Editing a nanobody against Alteribacter thioredoxin

The starting design is a 115-residue nanobody (VHH) that sits against a largely helical face of thioredoxin from Alteribacter. Structures and outcomes alike are computed rather than measured, so every verdict on binding reflects how a modelled interface was judged.

Target sequence: MIECSNEENLIKGIEQNKAIVYFYTPMCGTCALANRFLEMTEPLVEENITIYKSNIAFFPTISRAFKVESVPCAVFIEDGKPVEKMYAFQSVTNVYEQIRLFSNRRDTS

Starting nanobody: QVQLVESGGGLVQAGGSLRLSCAASGFTESIYHIAWYRQAPGKEREWVAAINWRTGKTKYADSVKGRFTISRDNAKNTVYLQMNSLKPEDTAVYYCYVLASRNYWGQGTQVTVSA

Structure prediction before any mutation:
């Protein structure tokens, strides 16, 4: 995963790629587990997806624009737009299946 | 009963080669991926290589590309990791991992590369 600490760099990254932005805080106990699930899943998913890891405290504008209500949260992004959000990570297999469904998603516009 | 059995670890000099095996048995569910992970003392477990079970597509961590090759023998339900040009930094316990409806880990096999 790519750690982001700057909104400008994150915005540039998600505009150019099919992406996932994982929002967390250091004080969130369940975020450690979500992070592990994403780390184990990332090498197993399609190479055209970039996963960003973002401490939400440094991303007030973009997290508000994406309507992120709590952490941990994975925001699924296509063409710079959020298309899905996941709050319940559950397991490595569930995260894998959600990312696989996202990678196969077709834009109808 | 699902079983993952790793073998082929050992002590080798730098520049040498080892071939790890992971024999998978007892699976009644569809397998998504089989992968190798490793853990050096005092470090986090890290991904090394994976094979997509349905397509045969392989992926490697940057640190092992060109040196390691993951392969499979479907007749034996076995996955191999051919490790060439070994370095002391490759010293770790190597774990077989299966991603299916559940997650399965092998017991690990020690690889030690001496300078």
């Amino acid at each position: 995963m790519i750690e982001c600490s700057n909104e400008e760099n994150l915005i540039k990254g998600i505009e150019q790629n099919k992406a996932i932005v994982y929002f967390y805080t250091p004080m969130c106990g369940t975020c450690a587990l979500a992070n592990r699930f994403l780390e184990m899943t990332e090498p197993l998913v399609e190479e055209n997806i970039t996963i960003y890891k973002s401490n939400i405290a440094f991303f007030p504008t973009i997290s508000r624009a994406f309507k992120v209500e709590s952490v941990p949260c994975a925001v699924f992004i296509e063409d710079g737009k959020p298309v899905e959000k996941m709050y319940a990570f559950q397991s490595v297999t569930n995260v894998y299946e959600q990312i696989r469904l996202f990678s196969n998603r077709r834009d109808t516009s | 009963q699902v079983q993952l059995v790793e073998s082929g670890g050992g002590l080798v000099q730098a520049g040498g080669s080892l071939r790890l095996s992971c024999a998978a048995s007892g699976f009644t569910e569809s397998i998504y991926h089989i992968a190798w992970y490793r853990q050096a003392p005092g470090k986090e477990r890290e991904w090394v290589a994976a094979i997509n079970w349905r397509t045969g597509k392989t992926k490697y961590a940057d640190s092992v590309k060109g040196r390691f090759t993951i392969s499979r023998d479907n007749a034996k339900n076995t996955v191999y990791l051919q490790m060439n040009s070994l370095k002391p930094e490759d010293t770790a316990v190597y774990y077989c991992y299966v991603l299916a409806s559940r997650n399965y880990w092998g017991q690990g096999t020690q690889v030690t590369v001496s300078a």

Residues are numbered sequentially along each chain, not by an antibody scheme. In the nanobody's CDR1, Y32 and H33 lie against target Y96. Y32 also hydrogen-bonds to target E97, while H33 rests on target L44 and bonds to its backbone. In CDR2, K59 hydrogen-bonds to the backbone of target P43 and V45. CDR3 sets Y97 against target M40, L99 against target T93 and Y96, and N103 against target V92, and the backbone of A100 bonds to target T93. From the framework, W47 covers target P43, and Y37 and W105 meet target M40.

Each mutant is made from, and compared with, the baseline, meaning the best design so far. Edits always refer to the nanobody.

Q: Is Y32E, in CDR1, predicted to be a gain-of-affinity substitution?

A: No, it reduces predicted affinity. The tyrosine lies against target Y96 and hydrogen-bonds to target E97, whereas the mutant cannot be placed on the target with confidence. Glutamate probably suits the site poorly, since it removes the ring and brings a negative charge toward an acidic residue.

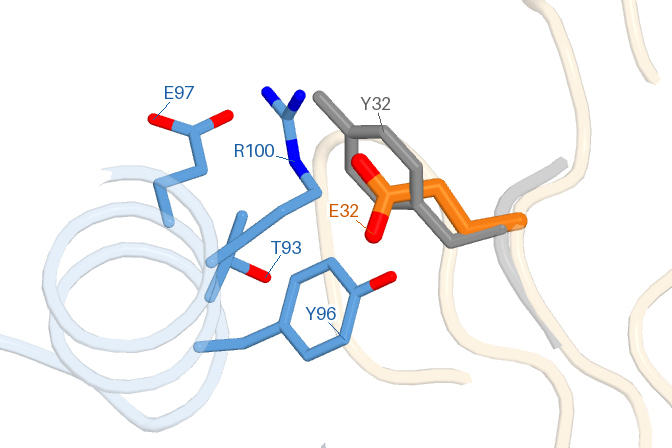
Y32E is laid onto the baseline pose, with the old side chain in gray, the new one in orange and target T93, Y96, E97 and R100 in blue. Dashes in these pictures mark polar contacts in a single prediction; the text goes by what most predictions agree on, which may be fewer bonds.

Q: Classify the CDR3 mutant S101R as predicted to be affinity-enhancing, affinity-reducing or neutral.

A: Affinity-reducing, in the model. The serine only grazes target T93, yet with arginine no reliable binding arrangement emerges. Arginine is much longer and carries a charge, but so slight an original contact does not explain the loss.

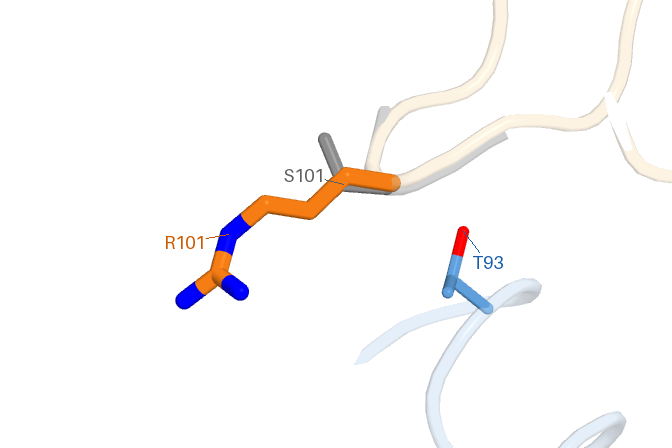
S101R is overlaid on the baseline pose beside target T93.

Q: Would you keep or drop the CDR3 mutant L99N?

A: Drop it; predicted binding suffers. Leucine nestles against target T93 and Y96, and the asparagine mutant has no dependable pose. The residues are similar in shape, which suggests that this spot needs a nonpolar surface. An amide is costly to bury without hydrogen-bond partners.

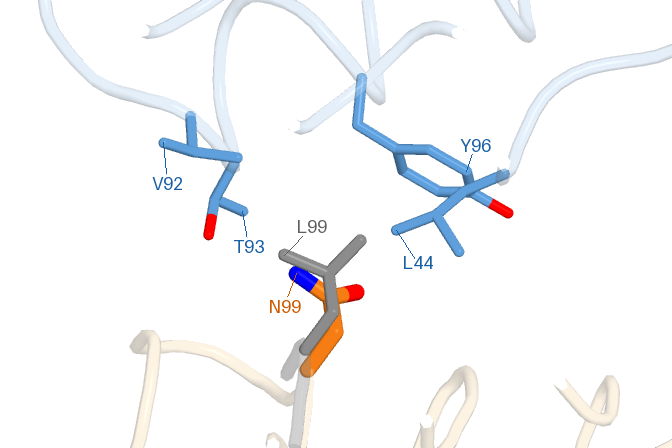
L99N is shown on the baseline pose with target L44, V92, T93 and Y96.

Q: True or false: with K57I/L99D, in CDR2 and CDR3, the nanobody is no longer expected to bind as well as the baseline.

A: True, it is expected to bind less well, and its placement becomes uncertain. K57 only brushes target E46, while L99 is seated against target T93 and Y96. A charge at that nonpolar contact is a plausible cause, in line with L99N, but the effects of the two edits cannot be separated.

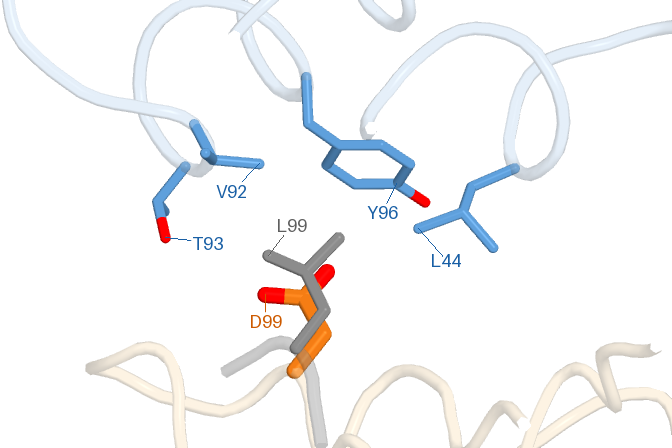
L99D is laid onto the baseline pose among target L44, V92, T93 and Y96.

Q: Does Y32W, in CDR1, compromise predicted recognition of the target?

A: Yes, recognition is compromised in the model, which finds no convincing pose. Tryptophan keeps an aromatic surface that could face target Y96, but it is bulkier and lacks the hydroxyl that can reach target E97. Taken with Y32E, this suggests that tyrosine's shape and hydrogen bonding matter together.

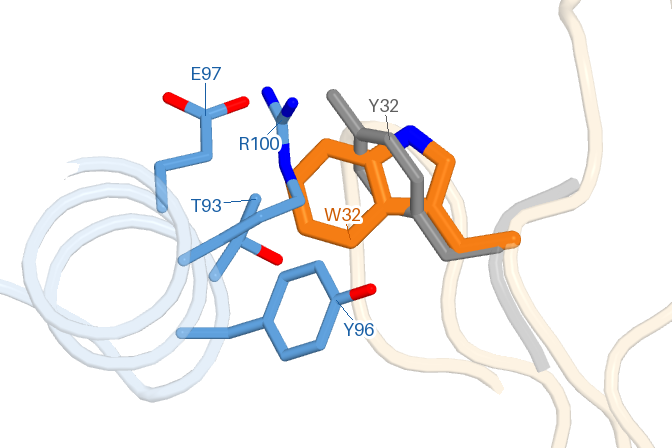
Y32W is superimposed on the baseline pose near target T93, Y96, E97 and R100.

Q: Is R102T, in CDR3, a predicted gain-of-affinity substitution?

A: No, computed affinity falls. The arginine makes only glancing contact with target T93, and the shorter, uncharged threonine leaves the complex poorly defined. The contacts offer no clear reason.

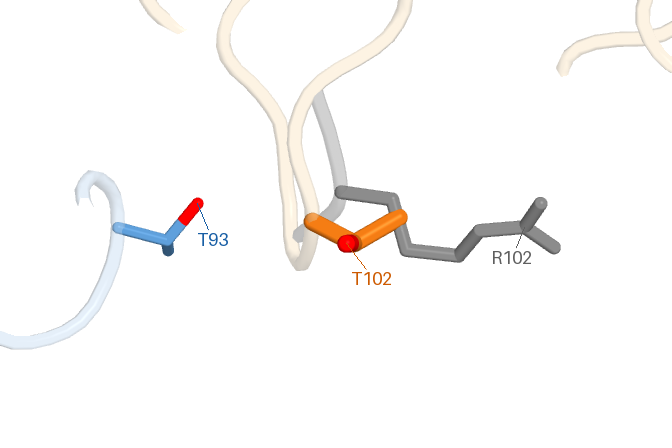
R102T is shown close up with target T93.

Q: Classify the CDR3 mutant A100Q by its expected effect: affinity-enhancing, affinity-reducing or neutral.

A: Affinity-reducing, by prediction. Alanine hydrogen-bonds to target T93 through its backbone, and the mutant has no trustworthy pose. Glutamine has the same backbone groups, so any harm is presumably indirect, perhaps from a longer side chain disturbing the loop.

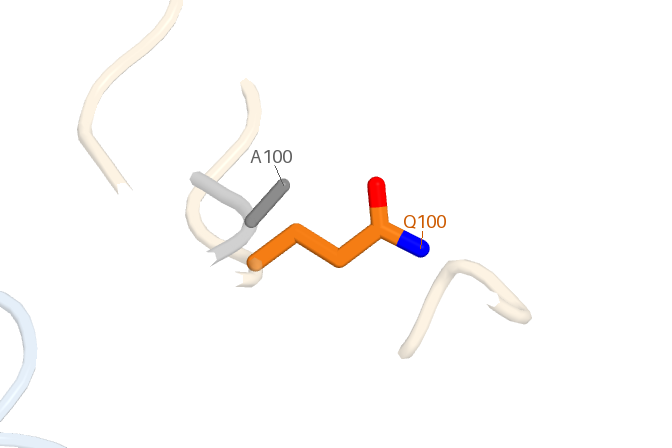
A100Q is shown with no target residue close enough to be drawn.

Q: Would you keep or drop T28V/R102P, which edits CDR1 and CDR3?

A: Drop it; modelled binding suffers. T28 has no consistent contact with the target and R102 just skims target T93, yet the mutant cannot be positioned reliably. Valine removes a hydroxyl and proline restricts the backbone, but the contacts single out neither edit.

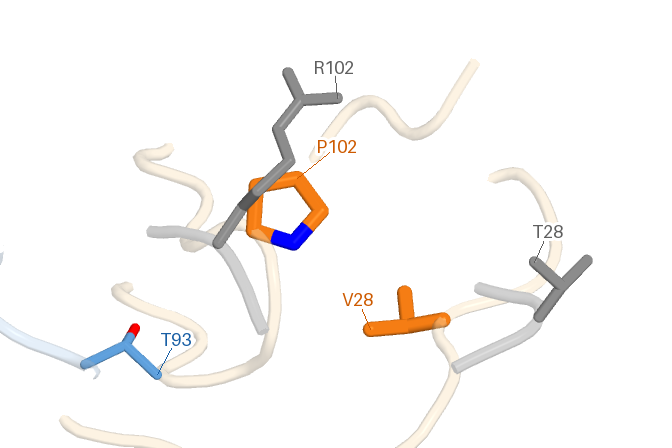
R102P and T28V are laid onto the baseline pose, with target T93 drawn.

Q: True or false: with Y97W, in CDR3, the nanobody is no longer predicted to bind as well as the baseline.

A: False; it is predicted to bind better, and Y97W is carried forward. Tyrosine rests only on target M40, whereas tryptophan also reaches target L44 and V92. The broader ring appears to fill a hydrophobic patch between these helical residues. The gain comes even though nanobody H33 and Y37 lose their hydrogen bonds to the backbone of target L44 and M40, respectively.

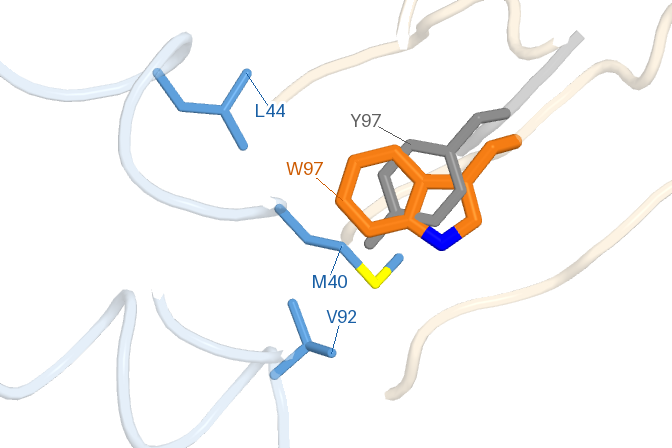
Y97W is shown with target M40, L44 and V92.

Q: Does adding H33W, in CDR1, compromise modelled recognition of the target?

A: No, predicted recognition improves greatly, and H33W joins Y97W in the baseline. Just before the edit, histidine lies against target L44 and Y96 and hydrogen-bonds to Y96. Tryptophan does the same, so the likely benefit is a larger nonpolar surface that still offers a ring NH. Nearby, nanobody K59 now leans on target L44 and nanobody L99 reaches target V92, while nanobody Y37 loses touch with target M40.

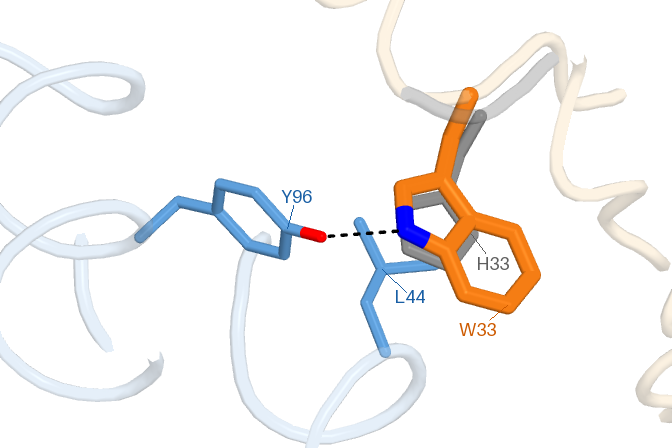
H33W is shown with target L44 and Y96.

Q: Is W53Y, in CDR2, expected to be a gain-of-affinity substitution?

A: No, predicted affinity is essentially unchanged, and the baseline keeps W53. Neither ring makes lasting contact with the target, which probably explains why the exchange matters so little.

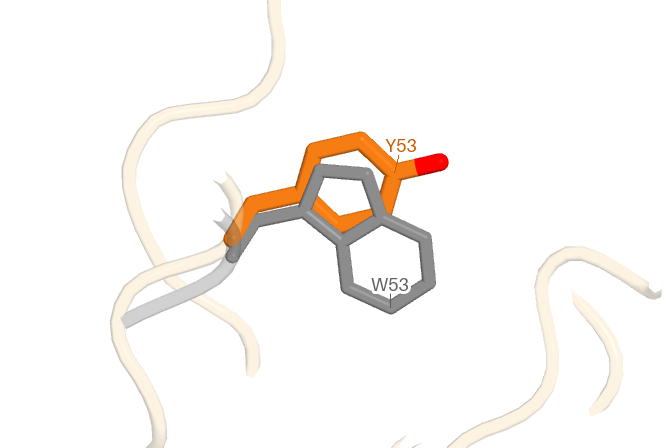
W53Y is shown with no target residue near enough to appear.

Q: Classify S101R, now made on the H33W/Y97W baseline, as affinity-enhancing, affinity-reducing or neutral in the model.

A: Neutral, as predicted here, so it is not adopted. Where serine grazes target T93, arginine forms a backbone hydrogen bond to it, while nanobody K59 slips off target L44. The same edit harms the starting design, so the improved interface may tolerate changes at its edge that the original cannot.

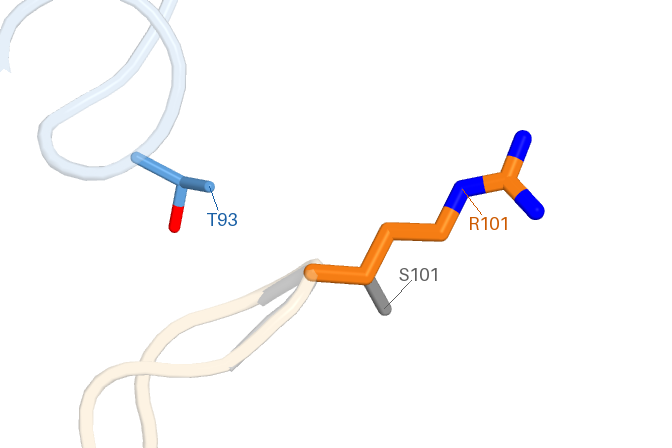
S101R is shown close up next to target T93.

Q: Would you keep or drop R102P, in CDR3, made alone on this baseline?

A: Either way; predicted binding hardly shifts, and R102 stays. Proline, like arginine, only brushes target T93, so this baseline seems not to need the long, charged side chain. The earlier losses with R102T and T28V/R102P may reflect a more fragile starting interface.

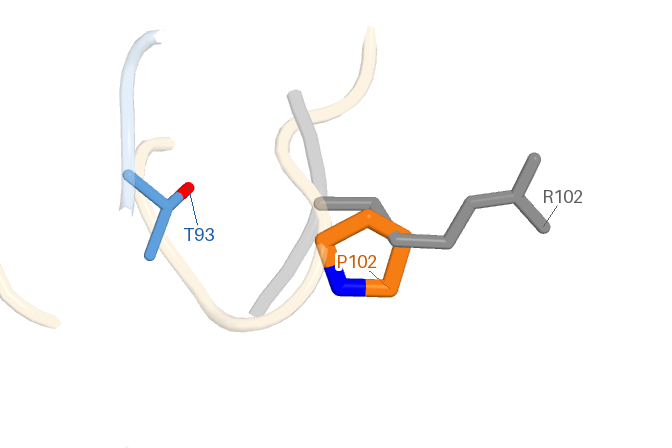
R102P is shown close up next to target T93.

Q: True or false: with L99F, in CDR3, the nanobody is no longer modelled to bind as well as the baseline.

A: True, it is predicted to bind far less well. Leucine now fits among target V92, T93 and Y96, and phenylalanine leaves no credible pose. Being hydrophobic is apparently not enough, as a large, flat ring may not fit the space. With the polar replacements, this points to a need for both leucine's size and its nonpolar character.

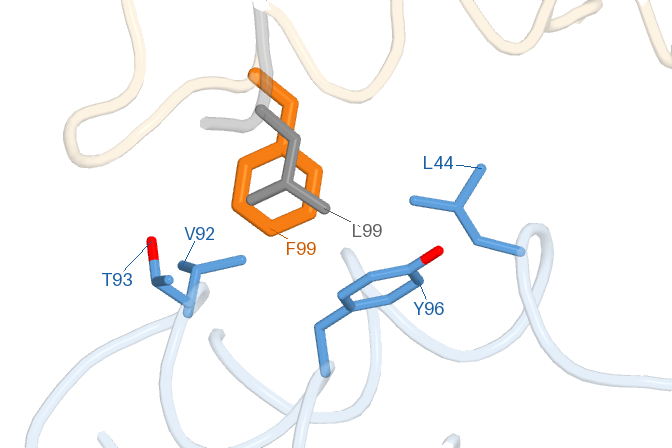
L99F is overlaid on the baseline pose with target L44, V92, T93 and Y96.

Q: Does Y32P, in CDR1, compromise computed recognition of the target?

A: Yes, predicted recognition is severely compromised. Proline still touches target Y96 but gives up tyrosine's packing and hydrogen bond with target E97. Other contacts rearrange: nanobody K59 moves from target L44 to P43, and nanobody R45 and N103 gain backbone hydrogen bonds to target R36 and T93, respectively. These do not compensate. All the replacements at position 32 lack tyrosine's hydroxyl-bearing ring, which suggests that its reach to target E97 is important.

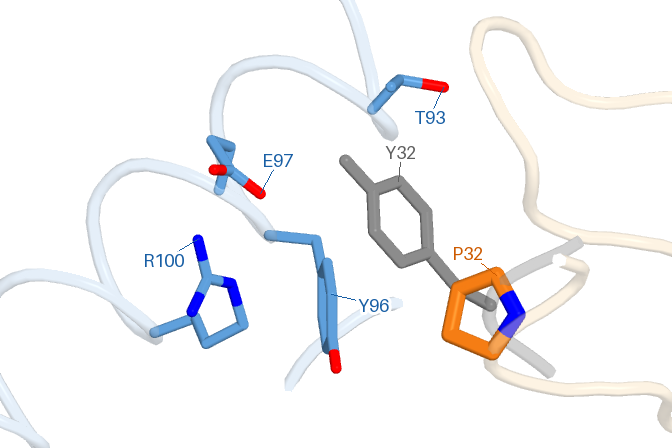
Y32P is shown with target T93, Y96, E97 and R100.

Q: Is N103G, in CDR3, a gain-of-affinity substitution in the model?

A: No, predicted affinity stays about the same, and the edit is left out. Asparagine rests against target V92, while glycine only skims target V92 and T93. Nanobody R102 picks up a backbone hydrogen bond to target T93, which may offset the lost packing.

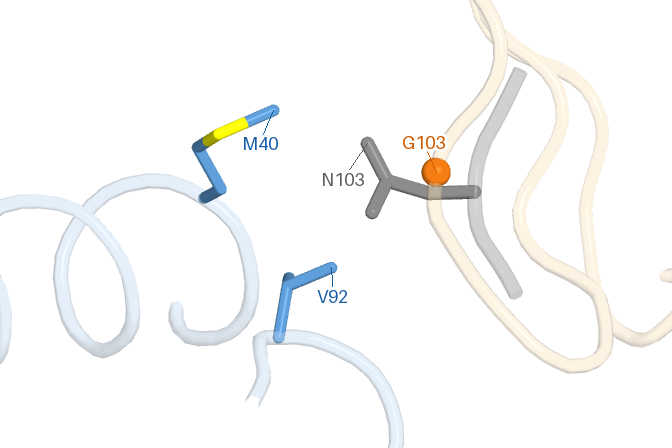
N103G is shown with target M40 and V92.

Q: Classify T28V/N103D, in CDR1 and CDR3, as predicted to be affinity-enhancing, affinity-reducing or neutral.

A: Affinity-enhancing, by prediction, and both edits enter the baseline. Position 28 makes no regular target contact as threonine or valine, and aspartate at 103 lies against target V92 just as asparagine does. The contacts therefore do not explain the gain. A change in charge or loop preference could contribute, but neither edit is tested alone, so neither can take the credit.

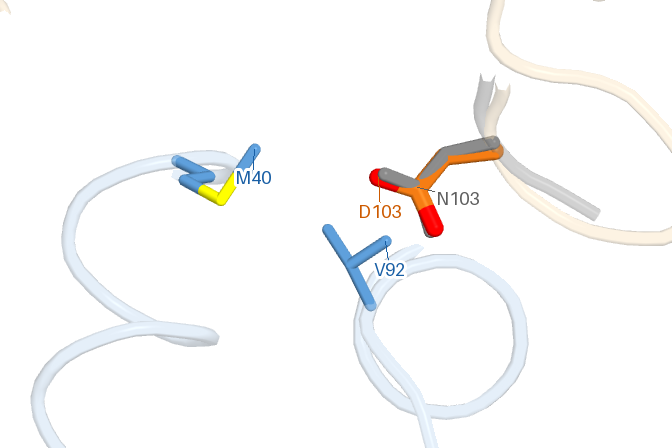
N103D is shown with target M40 and V92.

Q: Would you keep or drop K59G/L99K, which edits CDR2 and CDR3?

A: Drop it; predicted binding suffers badly, and the pose is no longer reliable. Glycine removes the side chain with which K59 bonds to the backbone of target P43 and V45 and leans on target L44. Lysine at 99 brings a charge to where leucine meets target V92, T93 and Y96. Either edit could be damaging, and their shares are unknown.

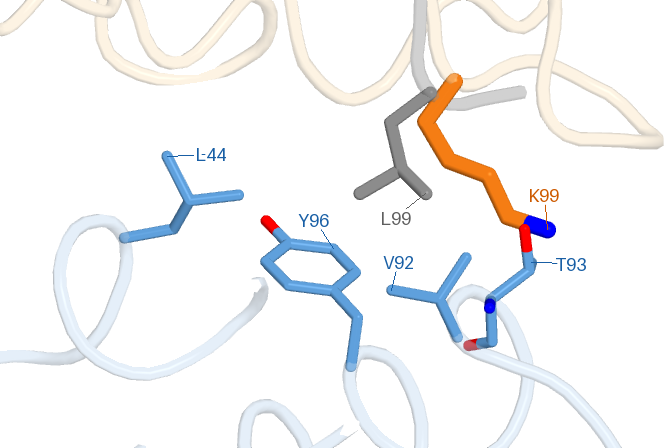
L99K is laid onto the baseline pose with target L44, V92, T93 and Y96.

The best design overall is T28V/H33W/Y97W/N103D. It has a confidently modelled interface and is predicted to bind far better than the starting nanobody.

Final sequence: QVQLVESGGGLVQAGGSLRLSCAASGFVESIYWIAWYRQAPGKEREWVAAINWRTGKTKYADSVKGRFTISRDNAKNTVYLQMNSLKPEDTAVYYCWVLASRDYWGQGTQVTVSA

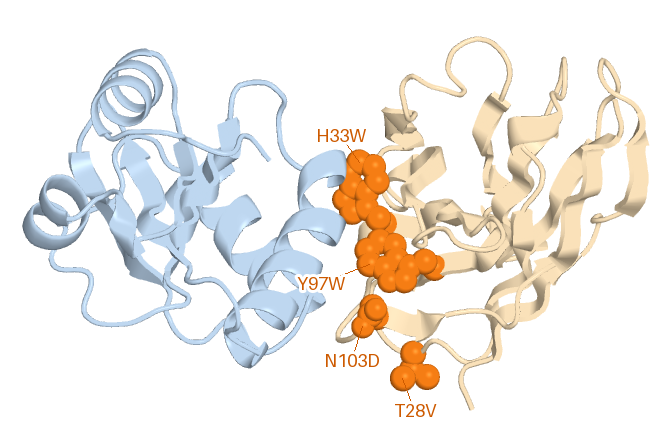
The whole final complex is shown with the target in pale blue, the nanobody in pale orange and the side chains that differ from the start as orange spheres.

For this target, the predictions favor broad, well-fitted coverage of the hydrophobic surface formed by its M40, L44, V92 and Y96. On the nanobody, that means tryptophan at 97 against target M40, L44 and V92, and tryptophan at 33 against target L44 and Y96. They also favor leucine at 99, among target V92, T93 and Y96, and tyrosine at 32, lying on target Y96 and bonding to target E97.

Around this core, the favored design keeps a small alanine at 100, with its backbone bonded to target T93, and lysine at 59, bonded to the backbone of target P43 and V45, though the lysine is never edited alone. Framework W47 and W105 cover target P43 and M40 and are untested. V28 and D103 are favored as a pair, while positions 53, 101, 102 and 103 tolerate the single edits tried once both new tryptophans are in place. The predictions argue against polar, charged or bulky aromatic residues at 99, against glutamate, tryptophan or proline at 32, and, at least in the starting design, against glutamine at 100.